# Mutational analysis of a minibinder against a cupin domain

The target is a cupin type-1 domain-containing protein from rosids.

Target sequence: MELNLAPKFAQKIFEGEGGTYYRWSSAEYELLKEAKVGGGRLVLQPRGFALPHYADSNRIGYVLQGSCGVVGIVPPKASQEVVLRLKKGDIIPVPSGAVSWWYNDGDSELIIVFLGETSKAYVPGEFTC

Starting binder sequence: DKEELAERIMREFYGISAPAEEIGAFYVFREIQNGRLVISITSKSALDIIEDNGVFSDKLLKL

Predicted starting complex, target first:
């Protein structure tokens, strides 16, 4: 298999008035497929709100831009939610199985880059938020 | 009304029409689909933010 190291911009998955979500496809990046790592980029406009969602992989978010972000995280098997404020430079661990939602309370774009595992089959998100 | 908002969001974005069931910090939605019980959960804190800050439905993103 030929190794392709060319840099690539993430593929736009969704775009709306509240923001845009991008993802690096493992189909376009054989090295990511072999390493079982995926990535994404969430751009939230002012007052943009990413609705609660579930993933069965560990992820780290890094705040690339913005000073007034908010995240809610419900860890797996937890009965309580943790709500945190976010600013540029922050790292937010999102554990496997957690539900999270993301909000931009600021006046400029909030940009969060995600890097996470893809090694486990995504199971049955029979959970939505 | 947060319960109505939760039900509308679940209907519009997730296709779930079950009524909300309030359990602690969450609204829980239980719906039978193809013989399976599908359970969905939304956060009261998220709904508070949406209502209190006047977040319009076109500003909501389903990832």

All structures and changes in binding described here are computational predictions, not measurements.

## S43K

S43, on the binder's third strand, hydrogen-bonds to target E81. Relative to the starting design, which serves as the first template, S43K makes a poorer predicted binder. The mutant cannot be placed on the target with confidence. Lysine could in principle pair with the glutamate, so the result suggests that a compact side chain matters more here than complementary charge. The template is unchanged.

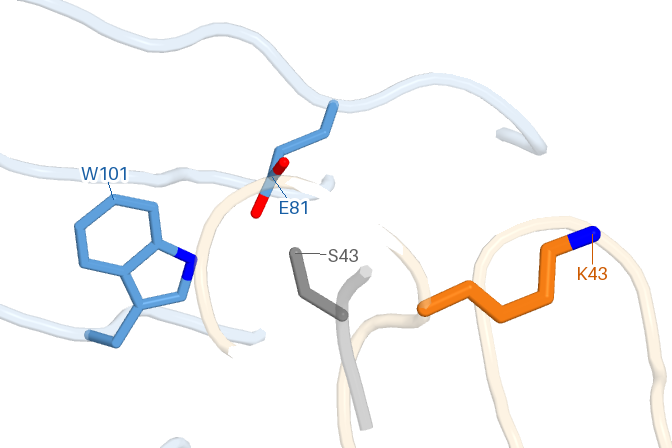
S43K beside target E81 and W101, with the old side chain in gray, the new in orange and target residues in blue. Only one of the repeated predictions is pictured each time, with dashes for its possible hydrogen bonds; the text goes by what most predictions agree on, which may be fewer bonds.

## A25N

A25 lies in a binder loop and has no consistent contact with the target. With asparagine in its place, the binder is predicted to outperform the template. N25 only grazes target E81. A polar amide may suit the surroundings of this carboxylate better than a methyl group, although so marginal a contact hardly explains the gain. This mutant becomes the template.

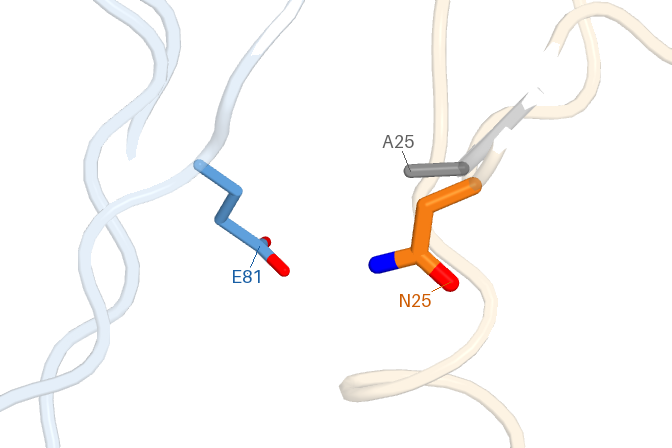
A25N shown with target E81.

## Y14K

Y14, on the binder's first helix, hydrogen-bonds to the backbone of target P52. Built from the template, the Y14K mutant is by far the weaker binder in the model and is discarded. No reliable complex emerges. A flexible, charged lysine is probably a poor substitute for a rigid ring that holds a hydroxyl against the target backbone.

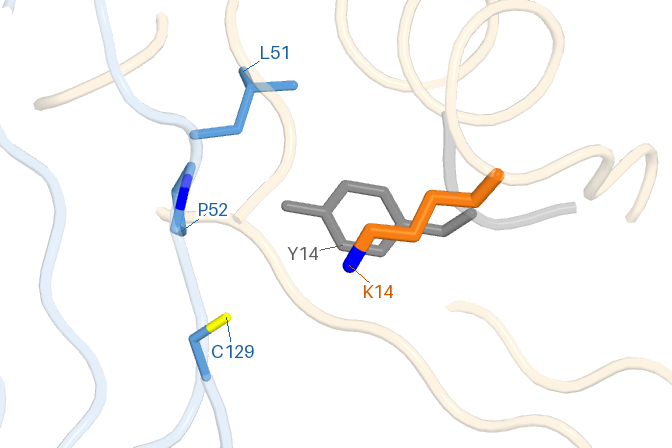
Y14K with target L51, P52 and C129.

## F26R

F26, on the binder's second strand, rests against target V74, Q80 and E81. For predicted binding, F26R is harmful, and the mutant's position on the target is uncertain. Any attraction between arginine and target E81 apparently fails to compensate for losing an aromatic face against the valine. The template keeps F26.

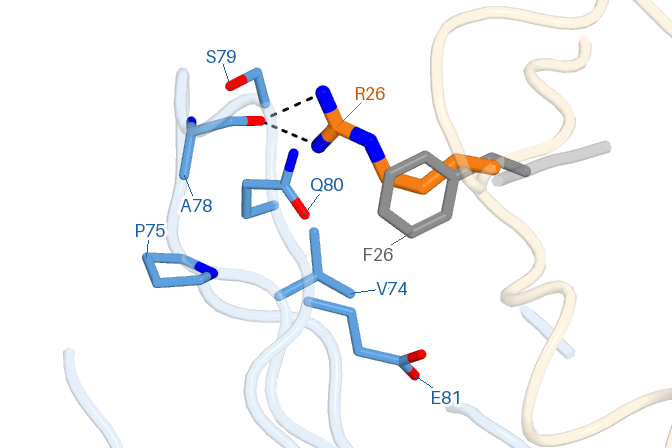
F26R among target residues including V74, S79, Q80 and E81.

## F13H and K62R

F13, on the binder's first helix, packs against target L51, which K62 in the binder's tail only brushes. With F13H and K62R in place, the target is expected to be engaged about as well as by the template. Both new residues reproduce the old contacts, although binder F26 loses touch with target Q80. Histidine seems to retain enough of a flat ring to cover the leucine. Neither mutation is carried forward.

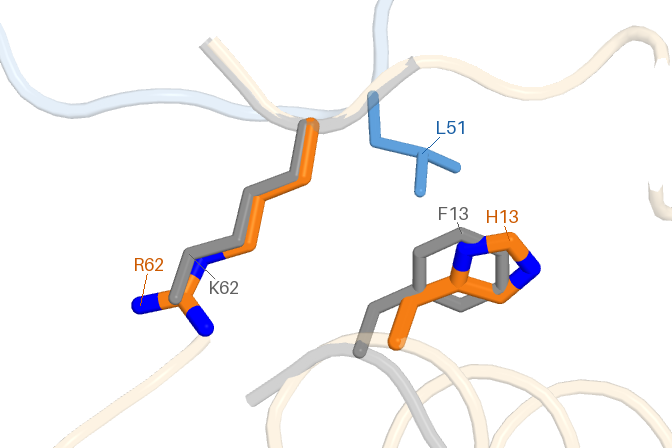
F13H and K62R around target L51.

## L63R

L63, the binder's last residue, nestles among target Y21, A50 and H53. On mutation to arginine, modelled binding drops sharply, and no dependable binding mode remains. The likely cause is that a long, charged side chain is costly to bury in a site lined by rings and a methyl group. L63 stays.

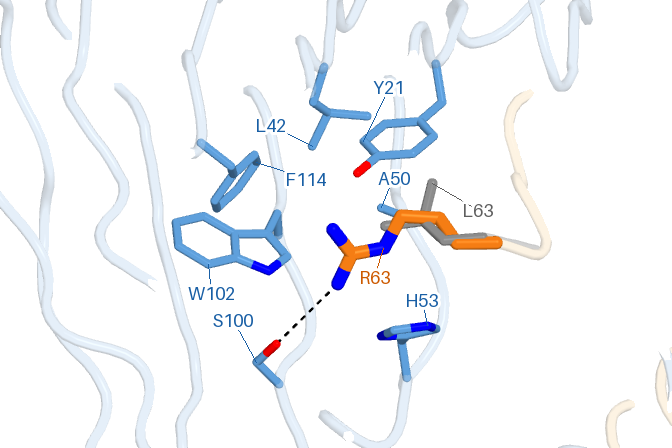
L63R among target residues including Y21, A50 and H53.

## R36Y and S43H

On the template's third strand, R36 lies against target P124, while S43 hydrogen-bonds to both target E81 and W101. Together, R36Y and S43H make a poorer predicted binder than the template and are dropped. The mutant has no well-defined placement. Crowding at binder position 43 would agree with the S43K result, but the effect of R36Y cannot be separated from it.

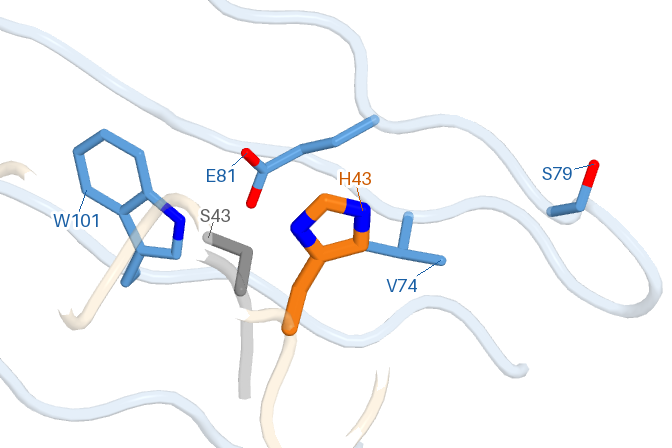
S43H with target V74, S79, E81 and W101.

## I50L and L61E

I50, on the binder's second helix, touches target F49. In the tail, binder L61 packs against target F14, G18, G19 and L44 and forms backbone hydrogen bonds with target F49 and L51. Carrying I50L and L61E, the binder is predicted to fall far short of the template, and the model cannot settle on a complex. Burying a carboxylate in a hydrophobic site is the more plausible cause, although neither mutation is tested alone. Both are discarded.

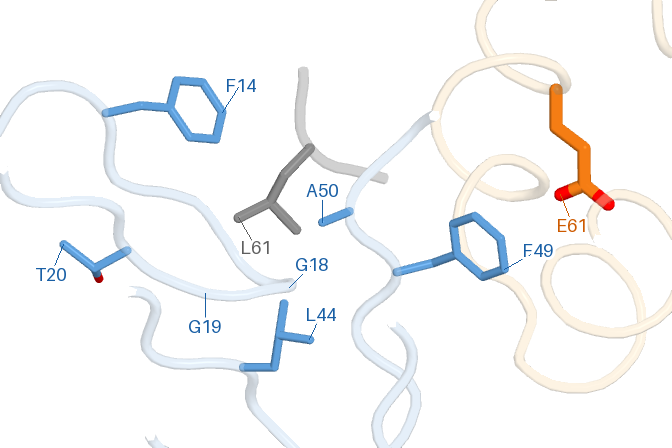
L61E, with the mutant laid onto the template's pose, near target F14, G18, G19 and L44.

## S43E

This mutation replaces binder S43, the hydrogen-bond partner of target E81 and W101, with glutamate. The mutant is computed to be a much weaker binder than the template and lacks a trustworthy pose. Every replacement tried here is larger than serine, which points to limited room, and glutamate probably adds repulsion from target E81. The serine is retained.

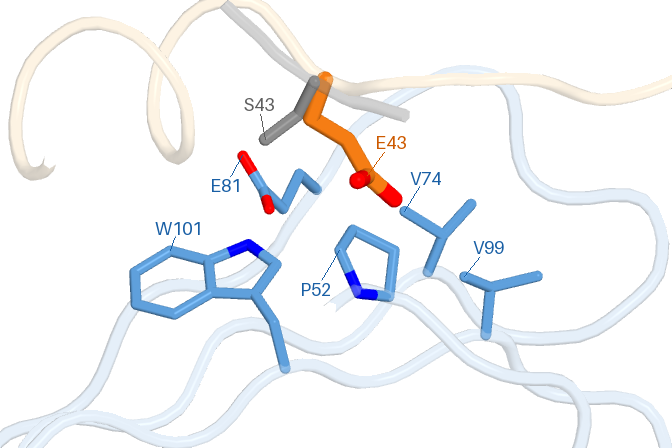
S43E with target P52, V74, E81, V99 and W101.

## L63I

Binder L63, which contacts target Y21, A50 and H53, is here exchanged for its isomer isoleucine. For predicted binding, the mutation is essentially inconsequential. I63 keeps target Y21 and H53 and trades A50 for C129. Set beside L63R, this suggests that the site needs hydrophobic character more than an exact shape. The template is unchanged.

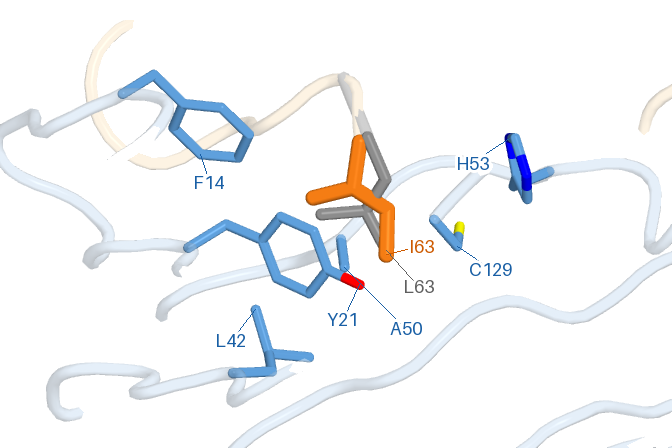
L63I among target residues including Y21, A50, H53 and C129.

## S40E and D58S

S40, on the binder's third strand, has no stable target contact. In the tail, binder D58 forms a backbone hydrogen bond with target G18 and lies against the similarly charged target E17. With S40E and D58S in place, the target is predicted to be engaged far better than by the template, and the double mutant becomes the new template.

S58 preserves the packing and the backbone bond while adding a hydrogen bond to target E17. Binder K59 now also touches that glutamate, whereas binder F26 loses target Q80. E40 finds no steady partner. Relief of charge repulsion is an appealing explanation, but this pair alone cannot assign the gain to either mutation.

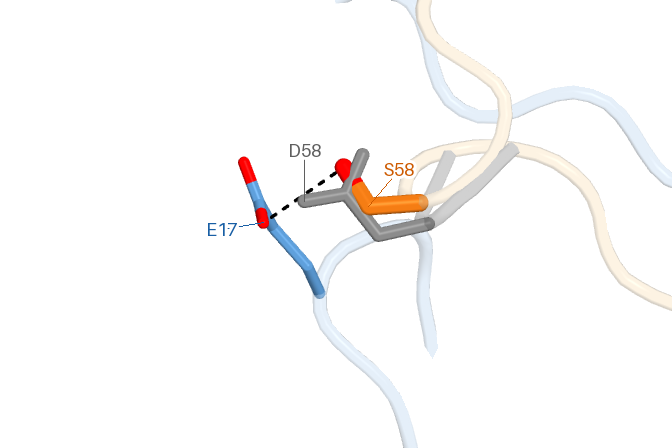
D58S beside target E17.

## T42I

T42, on the binder's third strand, makes only glancing contact with target P52. When it becomes isoleucine, modelled binding rises. I42 packs against the proline ring, plausibly because it keeps threonine's branched shape while offering more nonpolar surface. The gain comes despite lost hydrogen bonds from binder N25 to target E81 and binder S43 to target W101, and lost packing between binder A46 and target F49. T42I joins the template.

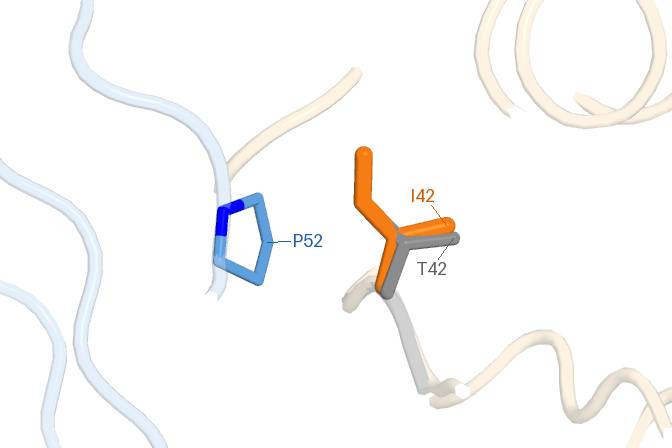
T42I beside target P52.

## N53Q

N53, on the binder's second helix, leans on target Y103. Relative to the template, N53Q gives a roughly equivalent predicted binder. Q53 makes the same contact, so lengthening the amide side chain by a methylene appears to change little. The mutation is not kept.

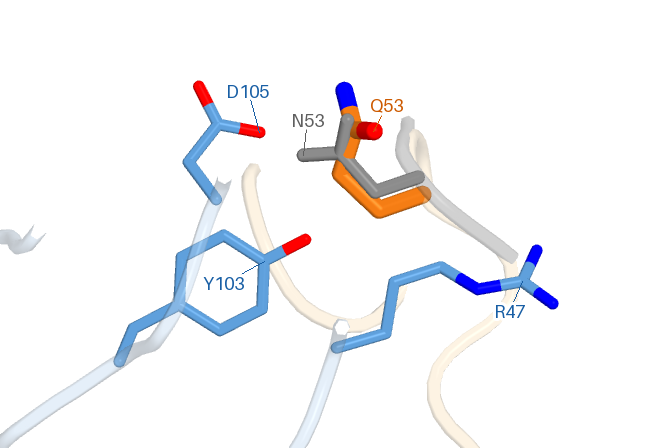
N53Q with target R47, Y103 and D105.

## S58D

Binder S58 touches and hydrogen-bonds to target E17, and its backbone pairs with target G18. With aspartate restored, the binder is predicted to perform much like the template. D58 again puts a negative charge against target E17, and both hydrogen bonds disappear. This tolerance weakens the idea that charge relief alone produced the gain from S40E and D58S, though the binder now also carries I42. The template keeps S58.

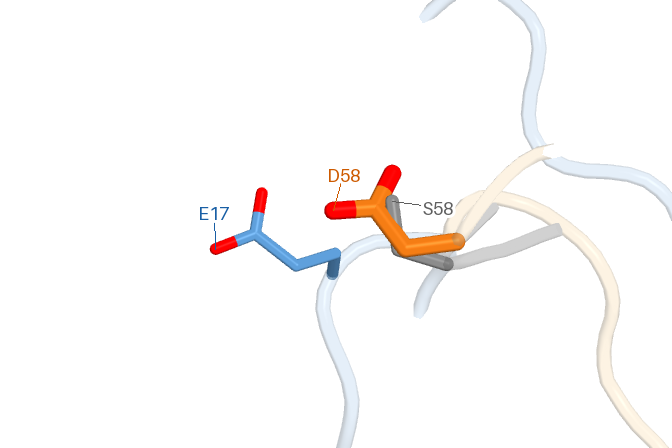
S58D beside target E17.

## L61I and L63I

In the binder's tail, L61 sits against target F14, G18, G19 and L44, and L63 against target Y21, A50 and H53. The mutant with isoleucine at both positions is computed to be neither clearly stronger nor weaker than the template. I61 keeps its packing and backbone bonds and adds target A50, while I63 retains only target Y21. Both sites seem to accept another aliphatic residue of the same size. The leucines remain.

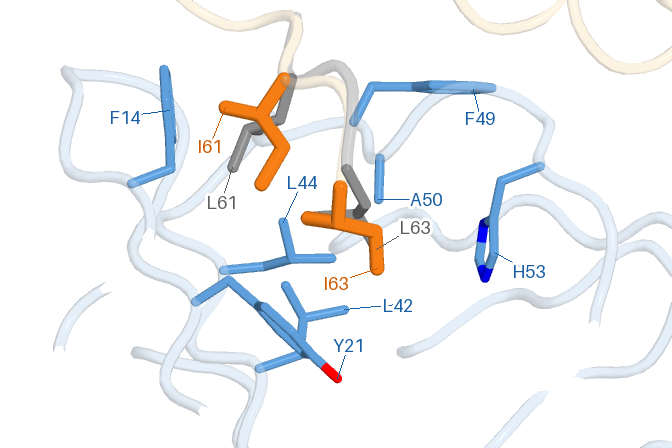
L61I and L63I among target residues including F14, Y21, L44, A50 and H53.

## N53W

Binder N53, which rests on target Y103, is here replaced by tryptophan. For predicted binding, this makes little difference. W53 has no persistent target contact, but binder F56 now meets target R47 and Y103. Binder K59 gains a salt bridge to target E17 and loses its hydrogen bond to the backbone of target P46. These rearrangements may offset one another, and the template stands.

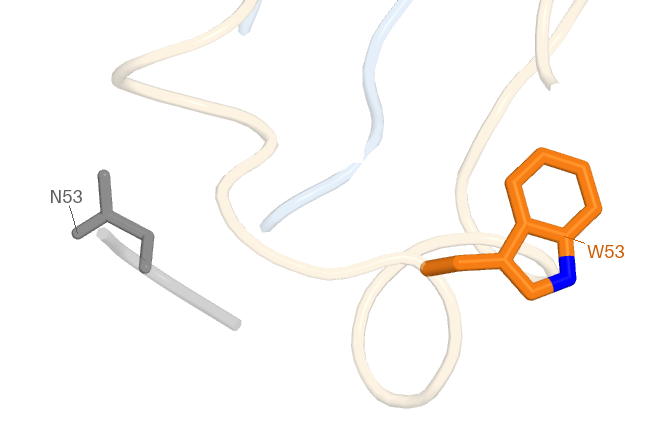
N53W, with the template laid onto the mutant's pose and no target residue near enough to draw.

## Y14L and I49V

In the template, Y14 packs against target L51 and bonds to the backbone of target P52, while I49, on the second helix, contacts target F49, W101 and Y103. With Y14L and I49V in place, the target is expected to be engaged less well, and both are dropped.

V49 keeps the same aromatic partners, whereas L14 has no regular contact. Binder I39 also loses its backbone hydrogen bond to target Y54. New contacts from binder F26 to target S79, and from binder K62 to target L51 and P52, apparently do not compensate. Given Y14K, loss of the tyrosine is the likelier cause, although the smaller valine may contribute.

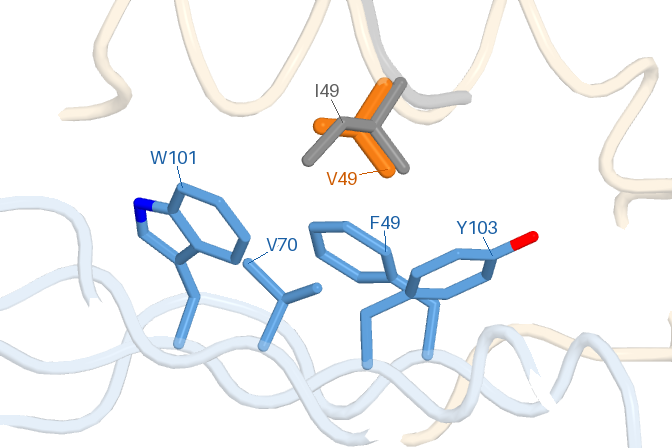
I49V with target F49, V70, W101 and Y103.

## E40V

E40, on the template's third strand, just reaches target Y54. On mutation to valine, modelled binding holds steady. V40 has no lasting contact, and the backbone hydrogen bond from binder I39 to target Y54 is lost. Since E40 and S58 can each be replaced with little effect, the contacts leave their earlier joint gain unexplained. E40 is retained.

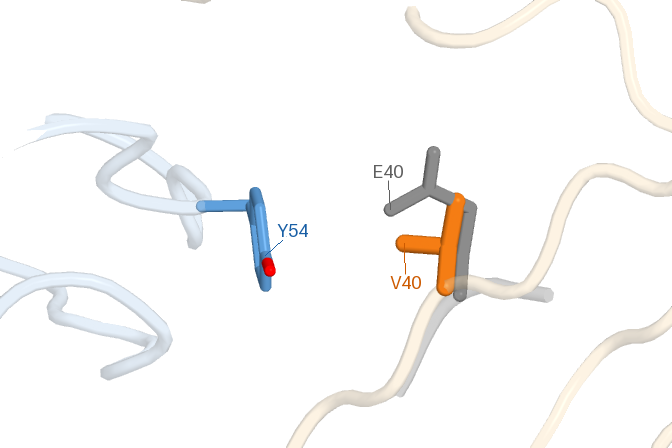
E40V beside target Y54.

## I9Y

I9, on the binder's first helix, packs against target L51. Relative to the template, I9Y makes a far poorer predicted binder. Y9 still touches that leucine, but binder Y14 loses its hold on target L51 and P52, and binder I39 its bond to target Y54. Binder F26 and I50 pick up contacts with target Q80 and L51, respectively. The bulkier ring probably displaces Y14, so that a mutation which keeps its own contact disrupts those of a neighbour. I9 stays.

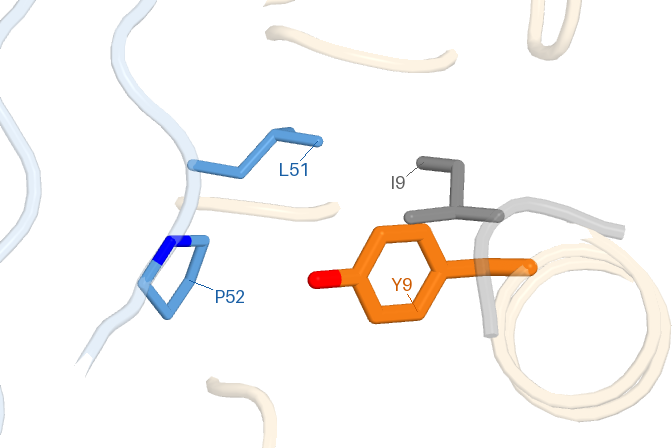
I9Y with target L51 and P52.

## The design carrying A25N, S40E, T42I and D58S

The best design is the template established by T42I. It has a confidently modelled interface and is predicted to bind far better than the starting design.

Final binder sequence: DKEELAERIMREFYGISAPAEEIGNFYVFREIQNGRLVIEIISKSALDIIEDNGVFSSKLLKL

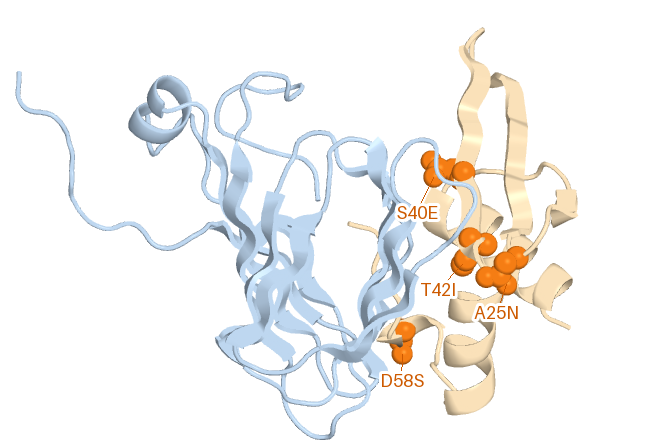
The final complex, with the target in pale blue, the binder in pale orange and the side chains changed by A25N, S40E, T42I and D58S as orange spheres.

The predictions favor a binder that covers this target's nonpolar surfaces while hydrogen-bonding to its backbone. The binder's tail pairs with the main chain of target G18, F49 and L51, and is well served by leucine or isoleucine at positions 61 and 63. Around target L51 and P52, the preferred binder residues are a moderately sized aliphatic at 9, a ring at 13, tyrosine at 14 and isoleucine at 42. Binder A46, I49 and I50 cover the aromatic patch of target F49, W101 and Y103. Near target V74 and E81, the model favors asparagine at binder position 25, phenylalanine at 26 and a small hydrogen-bonding serine at 43.

Binder positions 40, 53, 58 and 62 tolerate some variation, although E40 and S58 are worth keeping for their joint predicted gain. The changes to avoid are added bulk at 9 or 43, loss of the aromatic residue at 14 or 26, and charge in the hydrophobic site at 63 and probably at 61.